# Substitutions in an antibody Fv directed at 14-3-3-like protein 16r

An aspartate near the end of a helix marked the site studied on the eukaryotic 14-3-3-like protein 16r, lying between a largely hydrophobic helical surface and an acidic loop. All structures and binding effects described here were computed predictions, and none was measured experimentally.

Target sequence: MRICKDIANTELAPTHPIRLGLALNFSVFHYEILNSPDRACNLAKQAFDEAIAELDTLGEESYKDSTLIMQLLRDNLTLWTSDMQDDNSEEIKEAAPKPDNE

Starting Fv: VH: EVQLVESGGGLIQPGGSLRLSCAASGFTVSDYDMSWVRQAPGKGLEWVSVIHVLRPPNYADSVKGRFTISRDNSKNTLYLQMSSLRAEDTAVYYCARYLGRKYAYWGQGTMVTVSS VL: DIQMTQSPFTLSASVGDRVTITCRASQSINKYLNWYQQKPGKAPKLLIYAADKLESGVPSRFSGSESGTDFTLTISSLQPEDFATYYCQQTDEPPYTFGQGTKVEIK

Modelled complex:
């Protein structure tokens, strides 16, 4: 996962659907599995912001695939930020134990 | 295959309100950035507004606070809500699709006349 | 707001002439400049985007160029169907402003 993300970030434009898809999956992994919501939000936000800066360079062929994944990144950010700021909710740890190596 | 058809233009008095519609076919309106561009009789083109998929909407200063761009995905239709209309708003209003920093697809326009 | 100053406002030419229209931006807009053709009663038609790229289906007699903030549309050999009004537009940042237009008329 991490090696594939690093190769995608080096070889592919920020708007490329593969790079965006890997960023989405990696951010979800941090949120759901590693119980690291701050890290998950930072990863999703960074990928989204880098893509939005180059969005207008896309032709019609790639545009819909890239913007679909970008919408998913934004939707997750909105949801995750709202959940972290709910002062009246009980915090219930749903995730299984995190991997020890990270 | 891409088509844009504007409607809702007409004659209205200053201070009035009017809603323009742009029915899209051949694509889903919510998937693309969309704009309104107007042209006063005998004058040049004036960019009015854009609604984005991933960015906040934006407006020309001349209409900011009076016009609102929106869309209804169930009807595949773009809207321009105009209020506090002035004589200077008299124009043909075009809708157009924005992609890759250009406007390749336009409707035929709808005429709005603001006159006492 | 970025102002687009287009010149001339009116140009008289004959079929076969080389026609040049210029557009100056009030600040750097990179290469994000479009050219449109408009005939009476019709919507604008995109000719050139990104300063010098020809839109699909547009005849090769149309070309665009840039130098700094100065942009040029050239029609290498004017045809009868080219008598129209031409507009430049910047799309670097909103509002995506147009030039005032250049009407190309038959001499």
């Amino acid at each position: 996962m991490r090696i594939c993300k690093d190769i995608a970030n080096t070889e592919l434009a920020p708007t490329h659907p593969i790079r965006l898809g890997l960023a989405l999956n990696f951010s979800v992994f941090h949120y759901e599995i590693l119980n690291s919501p701050d890290r998950a939000c930072n990863l999703a936000k960074q990928a989204f912001d880098e893509a939005i800066a180059e969005l207008d360079t896309l032709g019609e062929e790639s545009y819909k695939d890239s913007t679909l994944i970008m919408q998913l990144l934004r939707d997750n950010l909105t949801l995750w930020t709202s959940d972290m700021q709910d002062d009246n909710s009980e915090e219930i740890k749903e995730a299984a134990p995190k991997p020890d190596n990270e | 295959e891409v088509q844009l058809v504007e409607s809702g233009g007409g004659l209205i008095q200053p201070g009035g309100s009017l809603r323009l519609s742009c029915a899209a076919s051949g694509f889903t309106v919510s998937d693309y950035d969309m704009s309104w561009v107007r042209q006063a009789p005998g004058k040049g083109l004036e960019w009015v507004s854009v609604i984005h998929v991933l960015r906040p909407p934006n407006y020309a200063d001349s209409v900011k606070g009076r016009f609102t761009i929106s869309r209804d995905n169930s009807k595949n239709t773009l809207y321009l809500q105009m209020s506090s209309l002035r004589a200077e708003d008299t124009a043909v209003y075009y809708c157009a699709r924005y992609l890759g920093r250009k406007y390749a697809y336009w409707g035929q326009g709808t005429m709005v006349t603001v006159s006492s | 707001d970025i102002q687009m100053t287009q010149s001339p406002f009116t140009l008289s030419a004959s079929v076969g002439d080389r026609v040049t229209i210029t557009c100056r931006a009030s600040q750097s807009i990179n290469k994000y400049l479009n050219w449109y053709q408009q005939k009476p009663g019709k919507a604008p038609k995109l000719l050139i985007y990104a300063a010098d790229k020809l839109e699909s289906g547009v005849p090769s007699r149309f070309s665009g160029s840039e130098s700094g903030t100065d942009f040029t549309l050239t029609i290498s050999s004017l045809q009868p169907e080219d008598f129209a009004t031409y507009y430049c537009q910047q799309t670097d940042e909103p509002p995506y402003t147009f030039g005032q237009g250049t009407k190309v008329e038959i001499k």

Numbering ran sequentially along each chain; binder residues are labelled VH or VL, and unlabelled residues belong to the target. In the starting model, the aspartate, D56, formed salt bridges with VH R55 and VH R101 and a hydrogen bond with VH Y98, and lay near the similarly charged VH D33. VH L54 rested against the helical surface around F48 and M70, while VH D31 paired with K64 and VH R97 with E60. Each candidate was compared with the parent, the best design at that point.

(1) In VH CDR-H2, H was changed to R at position 52. According to the prediction, this candidate bound better than the parent, and the substitution was carried forward. Neither side chain contacted the target consistently, so the benefit was probably indirect. VH V53 moved from Q71 to T67 and lost its backbone hydrogen bond to R74, VH L54 left I52, and VH R55 gained contact with L55.

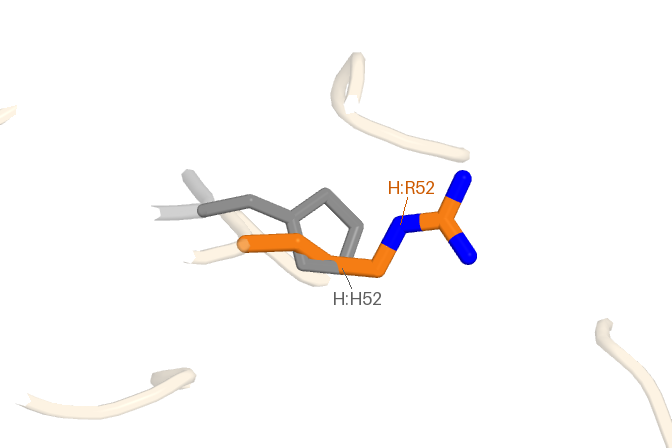
H to R at VH position 52, with the old side chain gray and the new one orange; target residues, blue in close-ups, were too distant to draw. Here and below, any dashes link polar atoms that lie close in one sampled model; the text follows the consensus of the predictions, so the two can differ.

(2) R to Y at position 101, in VH CDR-H3, was assessed against the parent, and its predicted binding was judged far worse. The arginine had lain against D56, whereas the tyrosine met K64 and L68 in a different binding orientation. A flexible cation beside the aspartate may have helped to position the Fv in a way that a neutral ring could not.

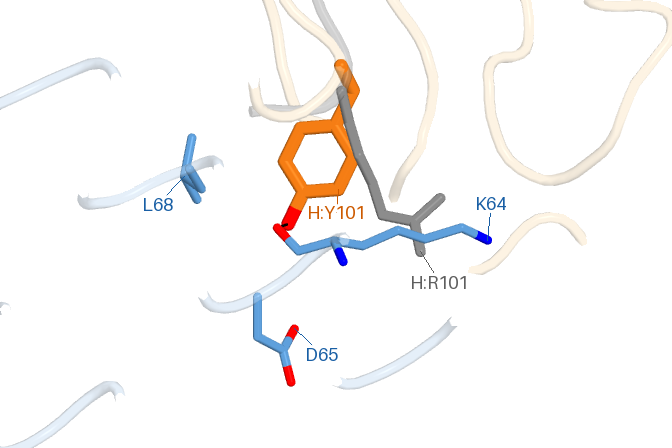
R to Y at VH position 101, with target K64, D65 and L68 and the parent superimposed on the new pose.

(3) With L to G at position 54, in VH CDR-H2, modelled binding worsened greatly. The leucine had nestled among F48, T67, M70, Q71 and R74, but glycine only grazed I52. Other contacts rearranged, and the salt bridge from VH D31 to K64 was lost. Removing the side chain probably deprived the interface of a hydrophobic anchor.

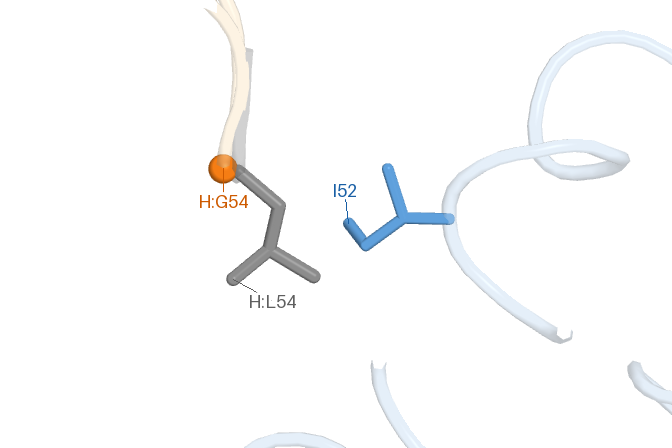
L to G at VH position 54, with target I52 and the parent superimposed on the new pose.

(4) The candidate with G to R at position 100, in VH CDR-H3, was predicted to bind far worse than the parent. Glycine had lightly touched D56 and L58; arginine pressed against L58 and G59, and VH R101 gained a salt bridge to D56. These added contacts did not explain the decline. The loop may have needed the small size or backbone freedom of glycine.

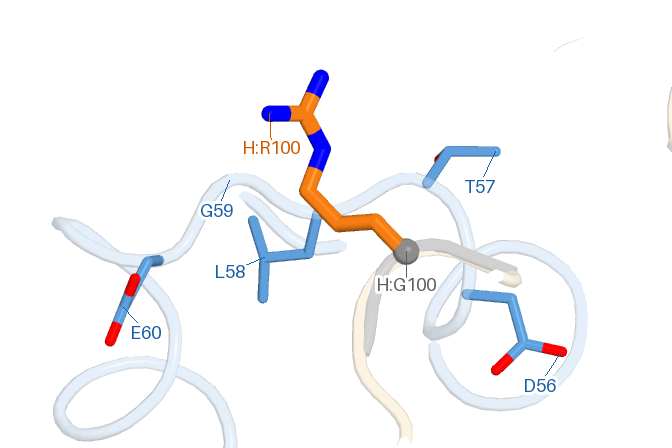
G to R at VH position 100, with target D56 through E60 and the parent superimposed on the new pose.

(5) L to F at position 99, in VH CDR-H3, was compared with the parent, and its computed binding was judged about equivalent. Phenylalanine kept the leucine's contacts with E60 and Y63 and also reached G59. Meanwhile, Y63 gained a backbone hydrogen bond with VH D31 but lost contact with VH Y32. The larger hydrophobic group seemed to fit without net benefit, and leucine was retained.

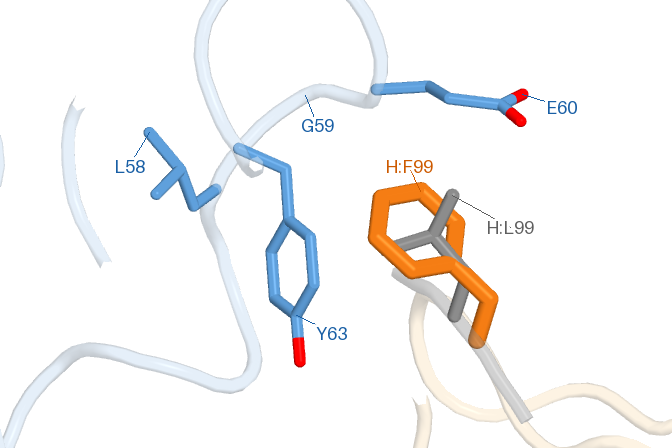
L to F at VH position 99, with target L58, G59, E60 and Y63.

(6) With D to K at position 33, in VH CDR-H1, predicted binding worsened sharply. The original aspartate had sat close to D56, so reversing its charge might have relieved a repulsion, yet the candidate could not be placed reliably on the target. The aspartate may have supported the binder's own loops, although no dependable contacts were available to test this.

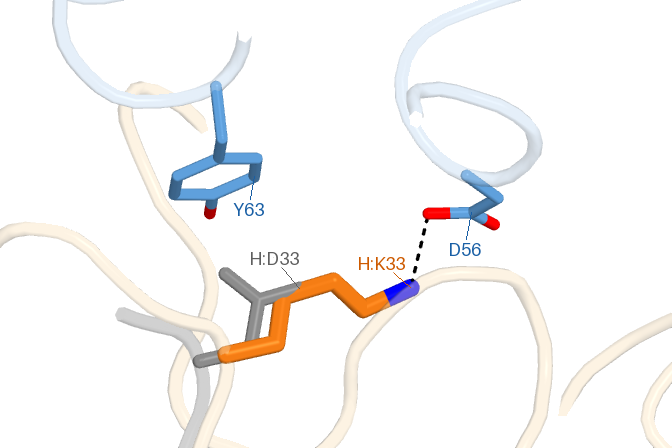
D to K at VH position 33, with target D56 and Y63.

(7) According to the prediction, Y to L at position 32, in VH CDR-H1, gave much poorer binding than the parent. Tyrosine had rested against Y63 and K64, while leucine met Q71 with the Fv docked differently. A broad ring probably suited the neighbouring aromatic group and lysine chain better than a branched aliphatic group did.

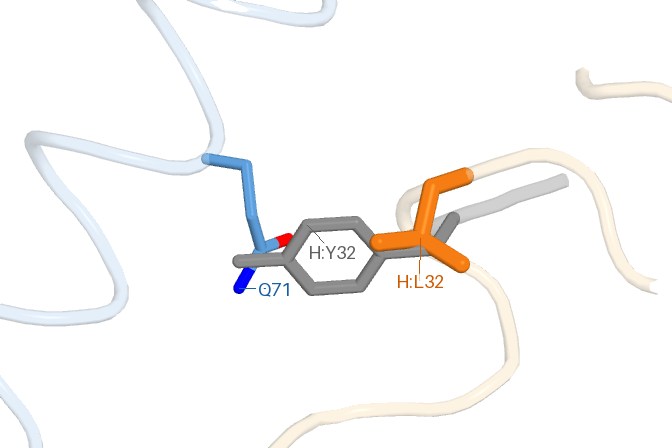
Y to L at VH position 32, with target Q71 and the parent superimposed on the new pose.

(8) R to G at position 101, in VH CDR-H3, was evaluated against the parent, and its modelled binding was judged worse. The contact with D56 disappeared, glycine found no stable partner, and the Fv adopted another orientation. Since tyrosine had also displaced the Fv, arginine appeared to supply something beyond bulk, plausibly its charge.

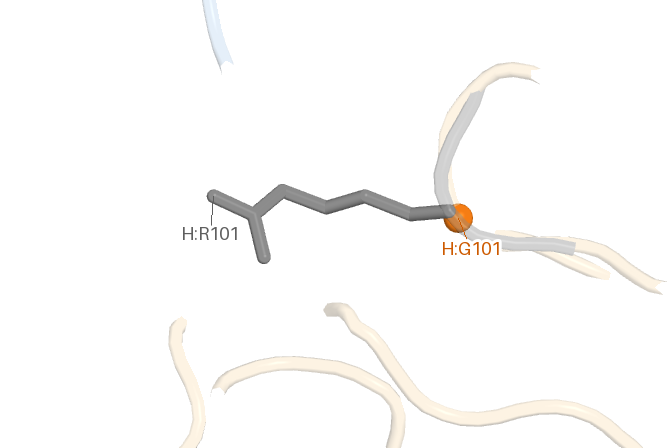
R to G at VH position 101, with the parent superimposed on the new pose and no target residue near enough to draw.

(9) With Y to F at position 96, in VL CDR-L3, predicted binding improved, and this candidate became the parent. Both rings made only marginal contact with D56. Elsewhere, however, VH R52 formed a salt bridge with D56, and VH R101 and VL Y32 came against T57. Removing the hydroxyl may have let the surrounding side chains settle more closely around this end of the helix.

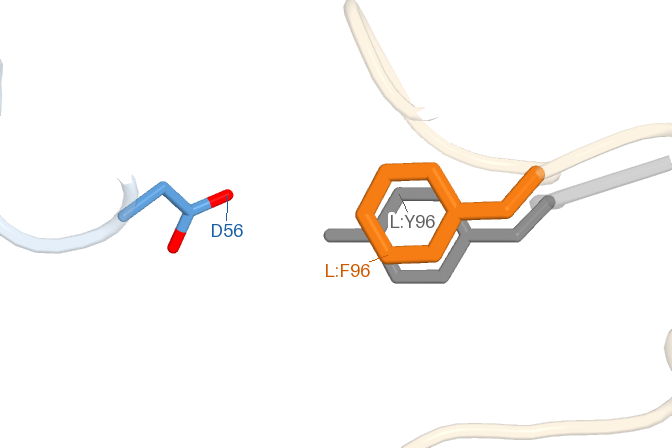
Y to F at VL position 96, with target D56.

(10) The candidate with L to E at position 99, in VH CDR-H3, was predicted to bind far worse than the new parent. Glutamate stayed against E60 and hydrogen-bonded to its backbone, but lost the leucine's contact with Y63. It also put a negative charge beside that of E60. Repulsion and lost hydrophobic contact probably outweighed the new bond.

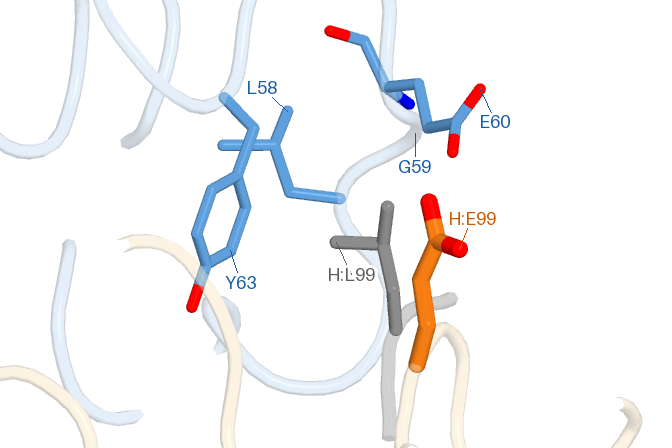
L to E at VH position 99, with target L58, G59, E60 and Y63.

(11) S to K at position 30, in VH CDR-H1, was set against the parent, and its computed binding was judged roughly the same. Neither serine nor lysine engaged the target persistently, suggesting that the added charge had no useful partner. The substitution was not kept.

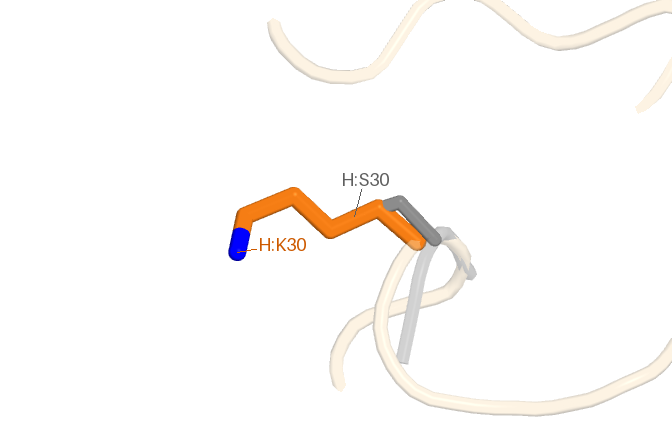
S to K at VH position 30, with no target residue near enough to draw.

(12) With R to P at position 55, in VH CDR-H2, modelled binding worsened greatly. Arginine had lain along I52 and L55 while forming a salt bridge with D56; proline merely brushed R74. VH CDR-H1 gained contacts, but VH L54 lost T67, and VH R101 and VL Y32 lost T57. Arginine probably suited this boundary by offering both an aliphatic stem and a charged tip, although proline's backbone constraint may also have contributed.

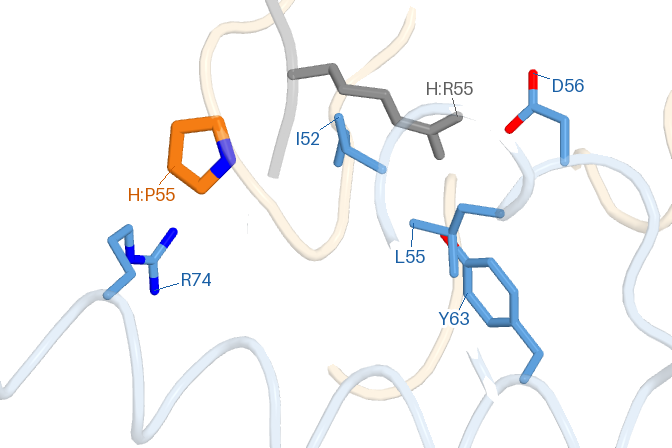
R to P at VH position 55, with target I52, L55, D56, Y63 and R74.

(13) According to the prediction, the candidate with L to S at position 99, in VH CDR-H3, bound worse than the parent. Close packing against E60 and Y63 gave way to glancing contacts with L58, E60 and Y63. Together with the phenylalanine and glutamate candidates, this suggested a preference for hydrophobic bulk, with a small polar group less damaging than a negative charge.

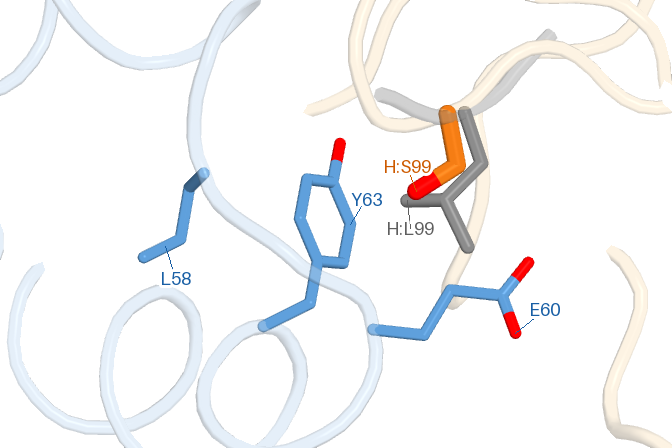
L to S at VH position 99, with target L58, E60 and Y63.

(14) L to A at position 54, in VH CDR-H2, was assessed against the parent, and its predicted binding was judged far worse. Alanine left the leucine's site around F48 and M70 and only skimmed D56. The Fv shifted, VH V53 moved from T67 to L55, and VH D31 lost its salt bridge to K64. Like glycine, alanine seemed too small to hold the loop on the helical surface.

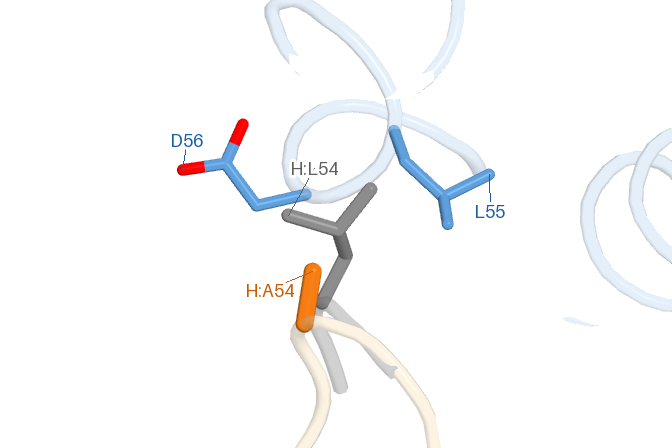
L to A at VH position 54, with target L55 and D56 and the parent superimposed on the new pose.

(15) With Y to F at position 98, in VH CDR-H3, predicted binding held at about the parent's level. Tyrosine had packed against D56 and hydrogen-bonded to it, whereas phenylalanine scarcely reached it. That bond apparently added little, perhaps because nearby VH arginines already satisfied the carboxylate. Tyrosine was retained.

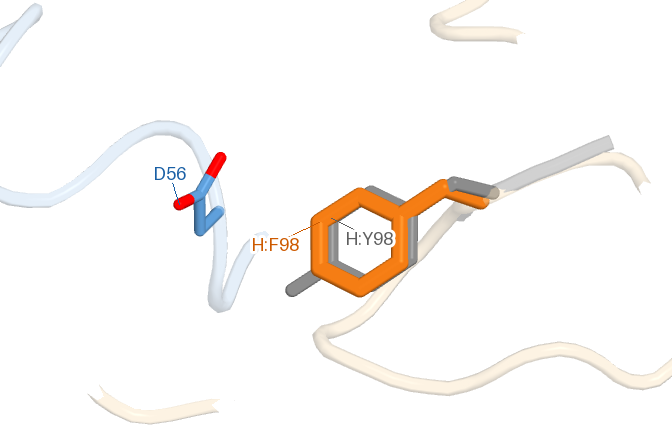
Y to F at VH position 98, with target D56.

(16) The candidate with Y to F at position 103, in VH CDR-H3, was predicted to bind much as the parent did. Neither ring maintained contact with the target, consistent with a hydroxyl that played little part in recognition. The parent remained unchanged.

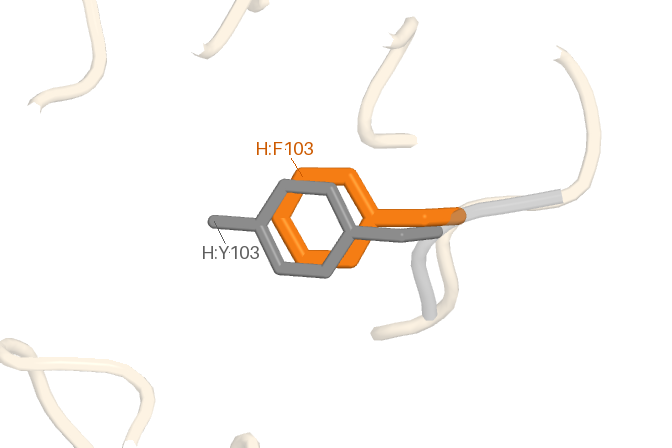
Y to F at VH position 103, with no target residue near enough to draw.

(17) D to W at position 33, in VH CDR-H1, was compared with the parent, and its computed binding was judged far worse. The negative charge near D56 was removed, but no reliable binding geometry emerged to explain the result. Lysine and tryptophan both enlarged the side chain and eliminated its carboxylate, so crowding could not be distinguished from loss of a structural role.

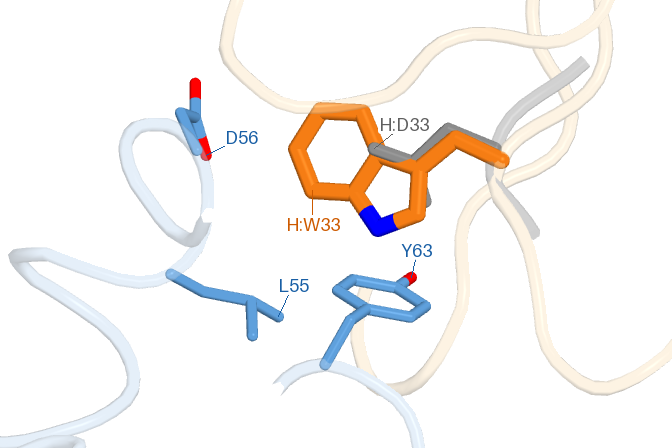
D to W at VH position 33, with target L55, D56 and Y63.

The best design overall was candidate 9, which combined H to R at VH position 52 with Y to F at VL position 96. Its predicted binding was far better than that of the starting Fv, and its interface was modelled with moderate confidence.

Final Fv: VH: EVQLVESGGGLIQPGGSLRLSCAASGFTVSDYDMSWVRQAPGKGLEWVSVIRVLRPPNYADSVKGRFTISRDNSKNTLYLQMSSLRAEDTAVYYCARYLGRKYAYWGQGTMVTVSS VL: DIQMTQSPFTLSASVGDRVTITCRASQSINKYLNWYQQKPGKAPKLLIYAADKLESGVPSRFSGSESGTDFTLTISSLQPEDFATYYCQQTDEPPFTFGQGTKVEIK

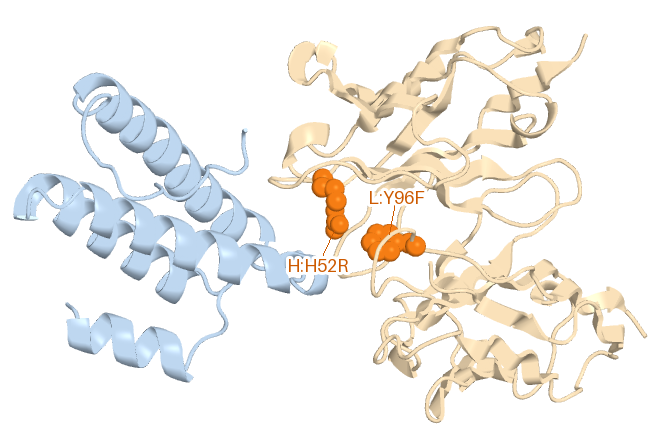
The whole final complex, with the target pale blue, the binder pale orange, and the substituted VH R52 and VL F96 as orange spheres.

Taken together, the predictions favored a binder that surrounded D56 with long, positively charged side chains. In the final model, VH R52 and VH R55 formed salt bridges to it, and VH R101 lay against D56 and T57, with a hydrogen bond between its backbone and that of D56. Phenylalanine was preferred to tyrosine at VL position 96, apparently through its effect on neighbouring residues.

Around this charged centre, the predictions favored a substantial hydrophobic side chain at VH position 54, where leucine covered the surface around F48 and M70. They also favored leucine or phenylalanine at VH position 99, against E60 and Y63, and tyrosine at VH position 32, against Y63 and K64. Salt bridges from VH D31 to K64 and VH R97 to E60 were present in the final model, although neither was tested by substitution.

The changes to avoid, according to the models, were shrinking VH L54, placing an acidic or small polar residue at VH position 99, and replacing VH Y32, VH R55 or VH R101. VH G100 and VH D33 were also best left alone among the options tried, despite the sparse contacts of the former and the apparent charge mismatch of the latter. Lysine at VH position 30 and loss of the hydroxyl at VH position 98 or 103 were tolerated without predicted gain.